Nanobody mutations against a CAT RNA binding domain protein

The target is a CAT RNA binding domain-containing protein from Holdemanella biformis, possibly just one domain of it. The binder is a nanobody.

Target sequence: MIYRYIKTINNNAIVASDKNKHEVVIMGKAIGVKCNRILGARIDNELIERVFVSNNNQNYVEAIIEKIPYNMFKVVELVIKQAEQDLNTKFKDAIYLALVDHIYFSYKTH

Starting nanobody: EVQLVESGGGVVQPGGSLRLSCVASRITSGLLIMAWYRQTPGNQRDWLATIFESGNTYYADSVKGRFTVSRDNAKNTVYLQMNSLRPEDTALYYCRDEIREYWGQGTLVTVSS

Modelled complex:
Amino acid sequence: MIYRYIKTINNNAIVASDKNKHEVVIMGKAIGVKCNRILGARIDNELIERVFVSNNNQNYVEAIIEKIPYNMFKVVELVIKQAEQDLNTKFKDAIYLALVDHIYFSYKTH
Amino acid sequence: EVQLVESGGGVVQPGGSLRLSCVASRITSGLLIMAWYRQTPGNQRDWLATIFESGNTYYADSVKGRFTVSRDNAKNTVYLQMNSLRPEDTALYYCRDEIREYWGQGTLVTVSS
């Protein structure tokens, strides 16, 4: 997969373009500091943990990633990966994000 | 095959307010992630606001402090309260179910004197 840098969201997330010039949000440990932060620079695939499809406009995905700690995304990713293996299926990004929000809200209020 | 119907659009003067509604029907489960977008001719649809089933909300920078998204789960309805409207807010406004990936038909908001 070829992704090219657009902007940094935080230490663990960036916005990039795919081969079709569609914007994506990429999460990865320290990707926001380890990647080459030059517009159009190729993103090292080893830094990529998860890619969210996004439009060329600001999207709620960027907003939720800015608000919720990276570790919460990592915990939910482990749960989702196990469920996908157990059910032999692939969940939509929106399902993953709904679970992240639900767990974070429950954690923060209780 | 969720159906989403937006309403509440109209003509308003600059500085005015409108409340849009998005009523969902033909659903078998909850409205987990609902969002508002707007579109001007020749442009992509711009994201404005999102509300999760939890009640958590997120806003685009362009509308923070002026727009408020809310929901009434008993009525399967999501609202967009728009205050301090400006001529550049003139657009066709859509709601979207982000899980089911369905769009409403849109409701027109015109801000002019």

The site is mostly helical. It combines a hydrophobic surface (target Y60, A63, I64, A94, I95, L97, A98 and F105) with charged residues (target K67, K92 and D101). Numbering runs sequentially along each chain and follows no antibody scheme.

Every structure and binding outcome here is a prediction, with no experimental measurement behind it. Each mutant is made from and compared with the parent, the leading design at that point. All mutations are in the binder.

1. Problem: Do F to D at position 52 and I to R at position 99 make the binder stick better? Solution: No, predicted binding is far worse. In the parent, F52 in CDR2 rests against target Y60, I64, A98 and D101, while I99 in CDR3 meets target A94 and I95. The mutant cannot be placed reliably. Charges probably suit these largely hydrophobic surroundings poorly, though neither mutation is tested alone.

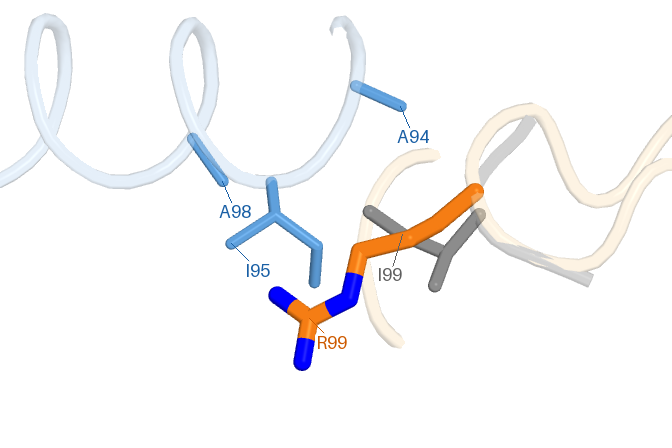
I to R at position 99 near target A94, I95 and A98, overlaid on the parent's pose, with the old side chain gray, the new one orange and target residues blue. In every panel, a dashed line is a polar contact in that particular model; the text goes by what most predictions agree on, which may be fewer bonds.

2. Problem: How do I to P at position 33 and R to F at position 100 change engagement with the target? Solution: They greatly weaken modelled engagement. Binder I33 in CDR1 covers target Y60, A94 and A98, whereas proline only grazes A98. Either residue at binder position 100 just brushes target K92. The lost hydrophobic cover may outweigh a new hydrogen bond from binder E53 to target H102.

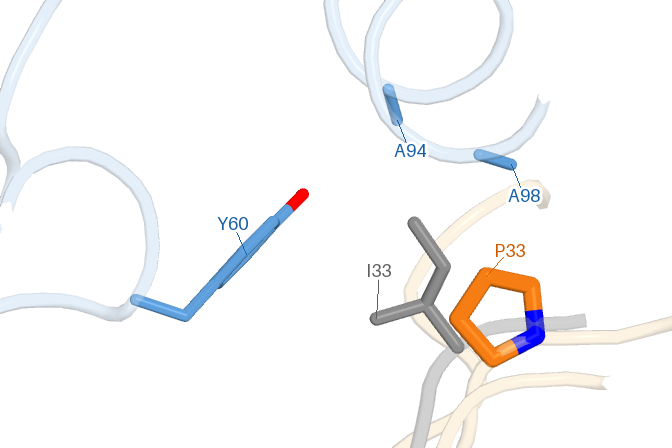
I to P at position 33, with target Y60, A94 and A98.

3. Problem: Does I to M at position 33 give a stronger binder, a weaker binder or no change? Solution: A stronger binder is predicted, and it becomes the parent. Methionine keeps target Y60 and A94 but gives up A98. Binder W47, F52 and E101 gain contact with target A63, L97 and K92, respectively. Binder T50 and F52 leave target Y60, and binder Y58 loses its hydrogen bond to target D101. The flexible, unbranched side chain may let the interface settle more comfortably.

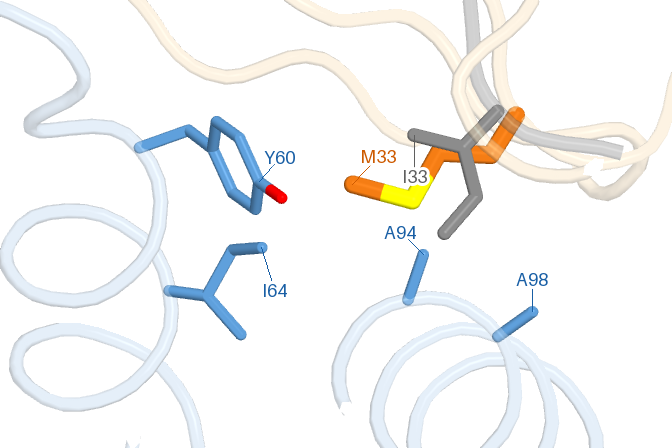
I to M at position 33, with target Y60, I64, A94 and A98.

4. Problem: Do S to F at position 29 and M to I at position 33 give better affinity than the parent has? Solution: No, computed affinity is poorer. Binder position 29 makes no lasting contact either way. Isoleucine trades target Y60 for A98, the contacts gained with target A63 and L97 disappear, and binder E101 loses a salt bridge to target K92. This fits a preference for methionine, although F29 could contribute.

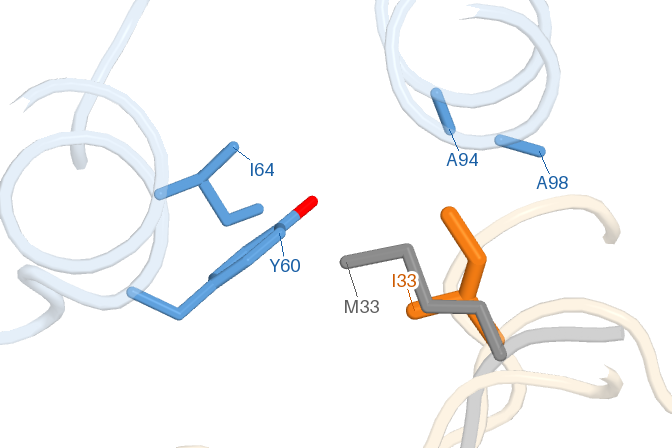
M to I at position 33, with target Y60, I64, A94 and A98.

5. Problem: After I to L at position 99, how well does the nanobody bind? Solution: Less well than before, by prediction. Leucine retains target A94 and I95 and adds A98, so the contacts do not explain the drop. Isoleucine's branch close to the backbone may suit the CDR3 shape better.

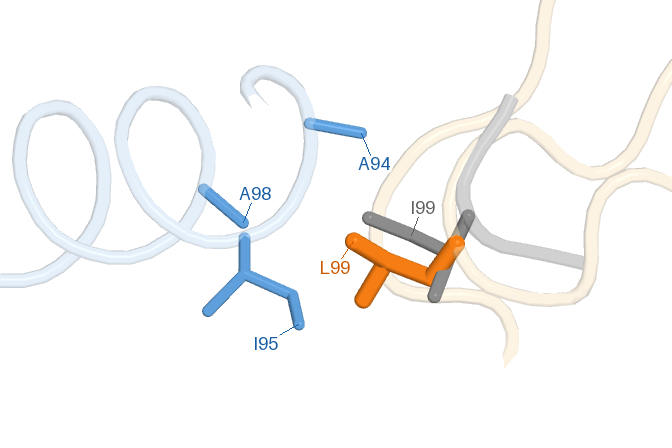
I to L at position 99, with target A94, I95 and A98.

6. Problem: Should the combination of G to P at position 30, N to S at position 56, E to F at position 98 and I to V at position 99 be avoided? Solution: No, it boosts predicted binding, and all four pass into the new parent. Binder F98 puts an aromatic ring where glutamate met target Y60. Binder V99 keeps target I95, releases A94 and makes a backbone hydrogen bond to K92. Binder S56 preserves the hydrogen bond to target D101, while P30 has no sustained target contact. The ring pairing is a plausible benefit, but no mutation can be credited individually.

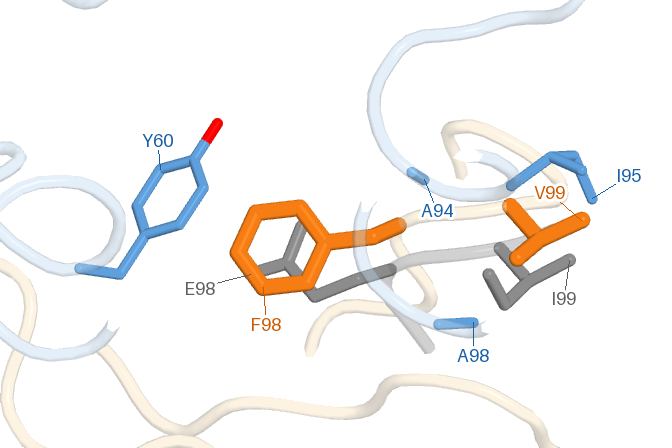
I to V at position 99 and E to F at position 98, with target Y60, A94, I95 and A98.

7. Problem: Do L to E at position 32, F to L at position 52, F to H at position 98 and E to L at position 101 improve binding? Solution: No, computed binding is much worse. Binder L52 keeps target D101 but loses I64, L97 and A98, and binder L101 scarcely reaches target K92. Binder H98 still meets target Y60, while E32 brings a charge near target A98. Lost hydrophobic packing and lost charge pairing are both possible causes.

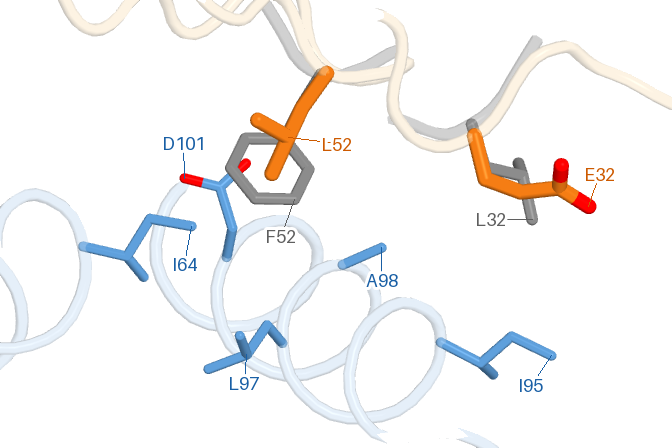
F to L at position 52 and L to E at position 32, with target I64, I95, L97, A98 and D101.

8. Problem: What does S to K at position 56 do to engagement? Solution: It sharply weakens predicted engagement. Serine hydrogen-bonds to target D101, but lysine only skims it, and binder V99 loses its backbone bond to target K92. Despite its complementary charge, lysine seems too long for this spot.

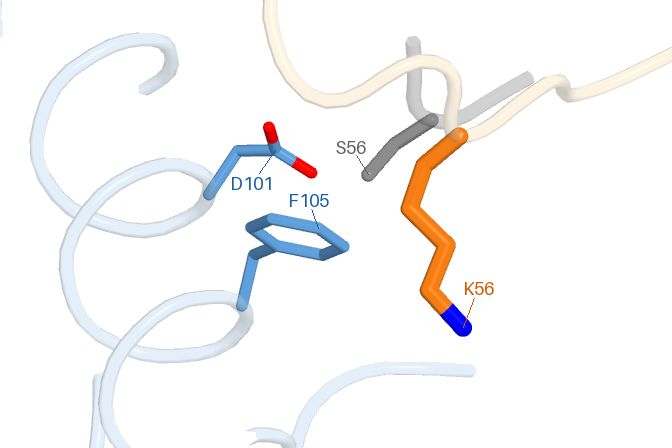
S to K at position 56, with target D101 and F105.

9. Problem: Is the mutant with S to R at position 54 stronger, weaker or unchanged? Solution: It is a weaker binder in the model. Serine in CDR2 hydrogen-bonds to target D101 and touches F105. Arginine lies against target H102 and F105 without that bond. Binder Y58 regains its own bond to D101, apparently without making up the difference.

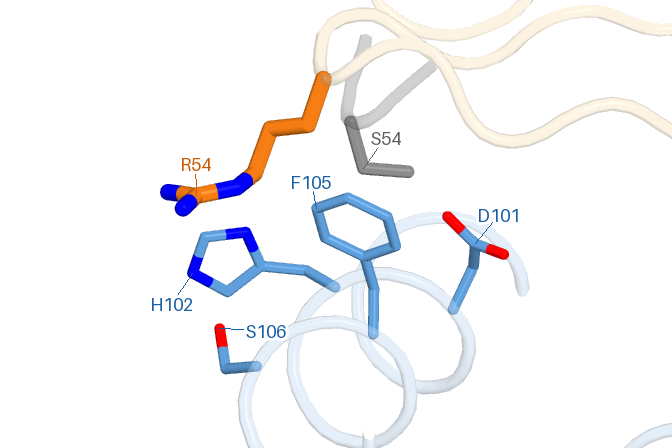
S to R at position 54, with target D101, H102, F105 and S106.

10. Problem: Does S to M at position 54 raise affinity above the parent's? Solution: No, expected affinity is about equal, and the parent stays. Methionine also forfeits the bond to target D101, contacting H102 and S106 instead. Binder S56 picks up target F105, and binder Y58 again bonds to D101. The new packing may offset the loss, so serine's bond appears replaceable.

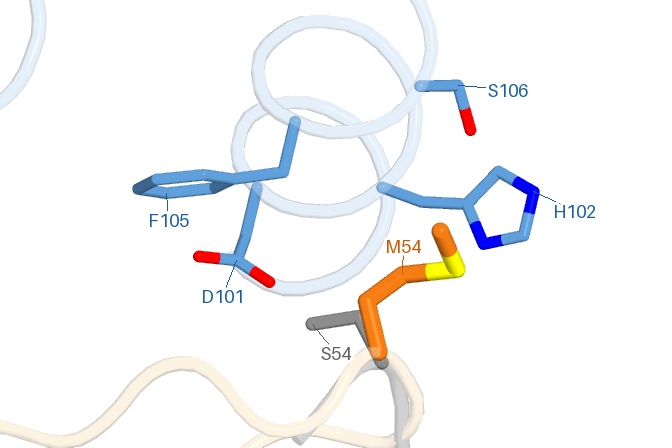
S to M at position 54, with target D101, H102, F105 and S106.

11. Problem: How well does the nanobody bind after L to I at position 32 and S to T at position 54? Solution: Better than before, the model suggests, and both enter the parent. Binder T54 keeps the hydrogen bond to target D101 and the contact with F105. Binder I32 grazes target A98 and no longer I95. Threonine's extra methyl group might improve the fit, but the contacts hardly change and neither mutation is isolated.

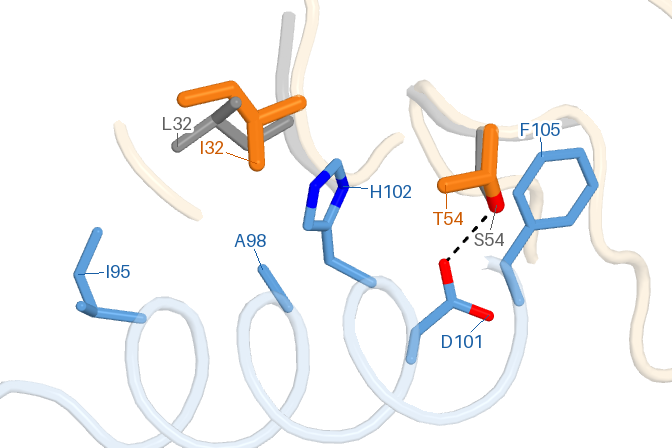
S to T at position 54 and L to I at position 32, with target I95, A98, D101, H102 and F105.

12. Problem: Should Y to P at position 59 be avoided? Solution: Not necessarily; it is predicted to be roughly neutral, and is not kept. Neither side chain holds a contact with the target. Neighboring binder Y58 gains target I68 and a hydrogen bond to D101, with no evident benefit.

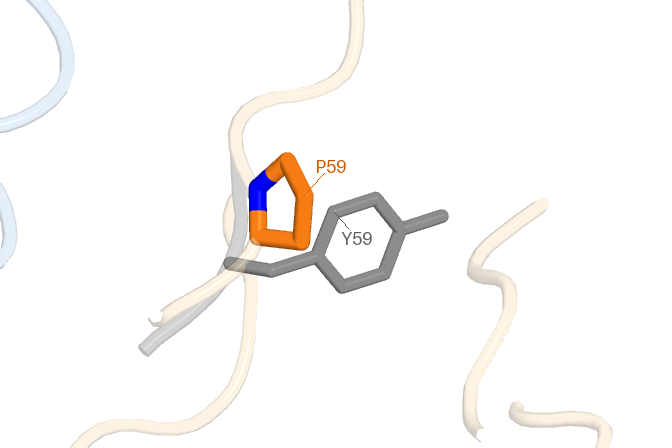
Y to P at position 59, with no target residue close enough to be drawn.

13. Problem: Do M to Q at position 33 and F to K at position 52 help the binder stick? Solution: No, modelled binding is far worse, with no dependable pose. Together, the parent's M33 and F52 cover target Y60, I64, A94, L97 and A98. Polar or charged replacements are probably costly to bury there.

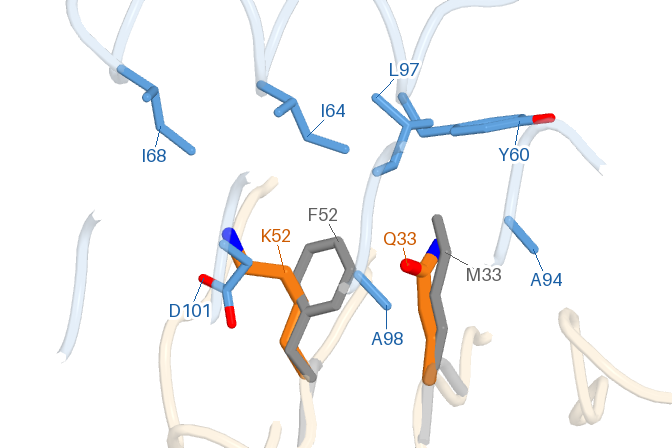
M to Q at position 33 and F to K at position 52, overlaid on the parent's pose, with target Y60, I64, I68, A94, L97, A98 and D101.

14. Problem: How does T to G at position 54 affect engagement? Solution: It weakens computed engagement. Glycine loses both the hydrogen bond to target D101 and the contact with F105, although binder Y58 again bonds to D101. Unlike methionine, it offers no substitute packing, which probably explains the decline.

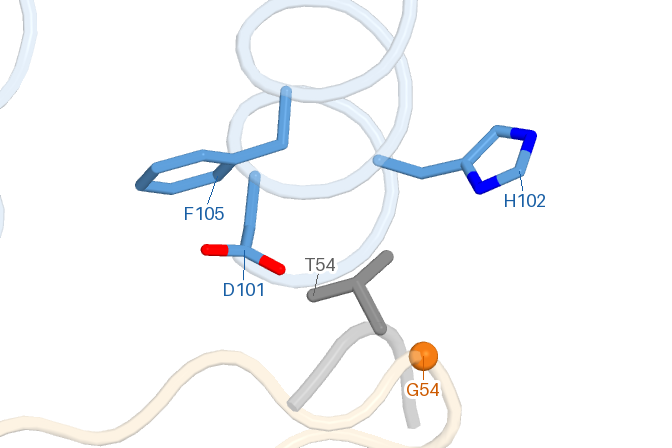
T to G at position 54, with target D101, H102 and F105.

15. Problem: Do M to I at position 33, T to L at position 54, S to T at position 56 and F to Q at position 98 give a stronger, weaker or unchanged binder? Solution: A much weaker binder is predicted. Binder I33 again trades target Y60 for A98, and Q98 meets target Y60 without a ring. Binder T56 still hydrogen-bonds to target D101, but L54 does not. Binder T57 loses its backbone bond to target K67, and binder E101 its salt bridge to target K92. Several losses may add up.

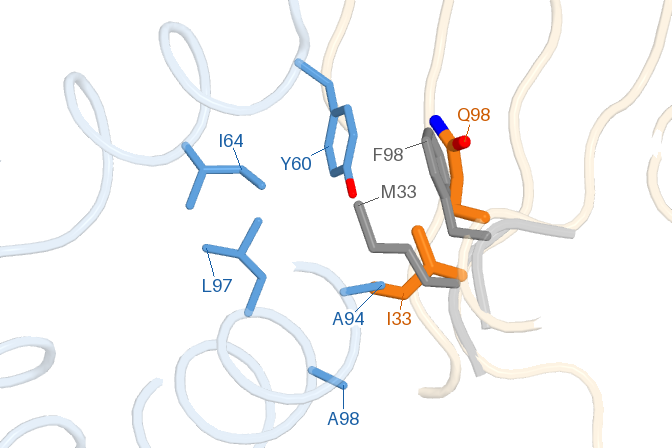
M to I at position 33 and F to Q at position 98, with target Y60, I64, A94, L97 and A98.

16. Problem: Does S to L at position 56 give better affinity? Solution: No, predicted affinity is far poorer, and the binder's placement becomes uncertain. Leucine cannot supply serine's hydrogen bond to target D101. Together with the lysine result, this suggests the position needs a compact polar side chain.

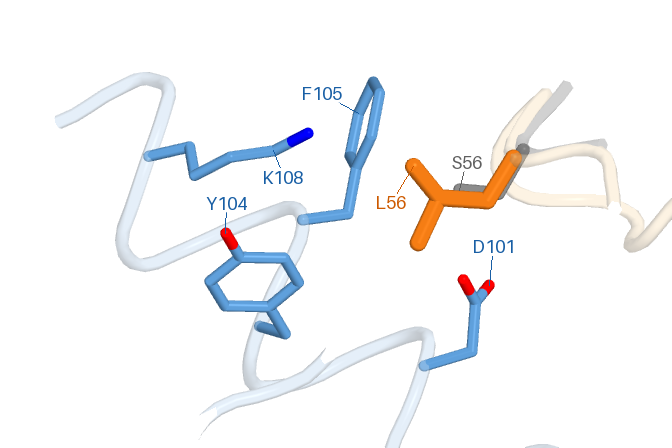
S to L at position 56, overlaid on the parent's pose, with target D101, Y104, F105 and K108.

17. Problem: After M to Y at position 33, F to L at position 52, Y to N at position 58 and F to Q at position 98, how well does the nanobody bind? Solution: Far less well, by prediction, and no trustworthy pose emerges. The mutant loses three rings that meet the target, including binder Y58 against target A63, I64 and K67. Tyrosine at binder position 33 may also crowd the interface, but the effects cannot be separated.

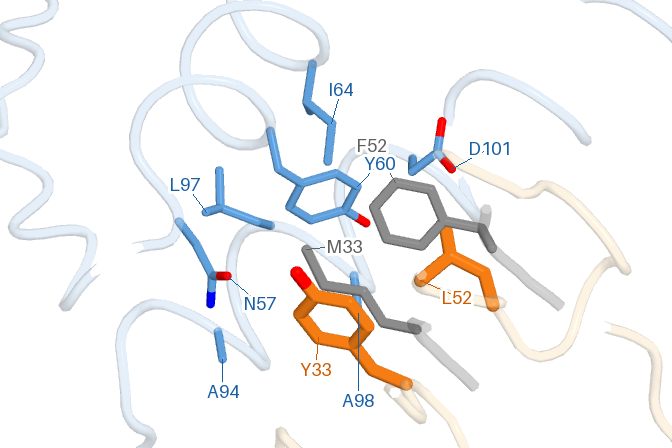
M to Y at position 33 and F to L at position 52, with target N57, Y60, I64, A94, L97, A98 and D101.

The best design overall is mutant 11, which carries P30, I32, M33, T54, S56, F98 and V99. It is predicted to bind far better than the starting nanobody, with a confidently modelled interface.

Final nanobody: EVQLVESGGGVVQPGGSLRLSCVASRITSPLIMMAWYRQTPGNQRDWLATIFETGSTYYADSVKGRFTVSRDNAKNTVYLQMNSLRPEDTALYYCRDFVREYWGQGTLVTVSS

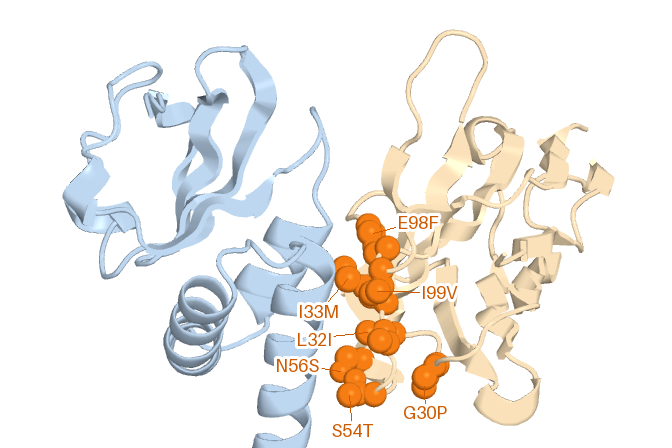
The final complex, with the target pale blue, the binder pale orange and side chains that differ from the start as orange spheres.

For this target, the predictions favor hydrophobic cover across the helices. Methionine at binder position 33 suits target Y60 and A94. The rings of binder W47, F52, Y58 and F98 span target Y60, A63, I64, L97 and A98, although none is tested alone. At binder position 99, beside target I95, valine or isoleucine appears preferable to leucine.

Around that core, the predictions favor compact hydrogen-bond donors facing target D101, such as binder T54 and S56. Position 54 also tolerates methionine. The best design additionally pairs binder E101 with target K92, and bonds the backbones of binder T57 and V99 to target K67 and K92, respectively.

The clearest substitutions to avoid are lysine or leucine at binder position 56 and arginine or glycine at 54. Mutants that replace the hydrophobic residues at 33 or 52 with polar or charged ones also fare badly in the predictions, though always with more than one mutation present.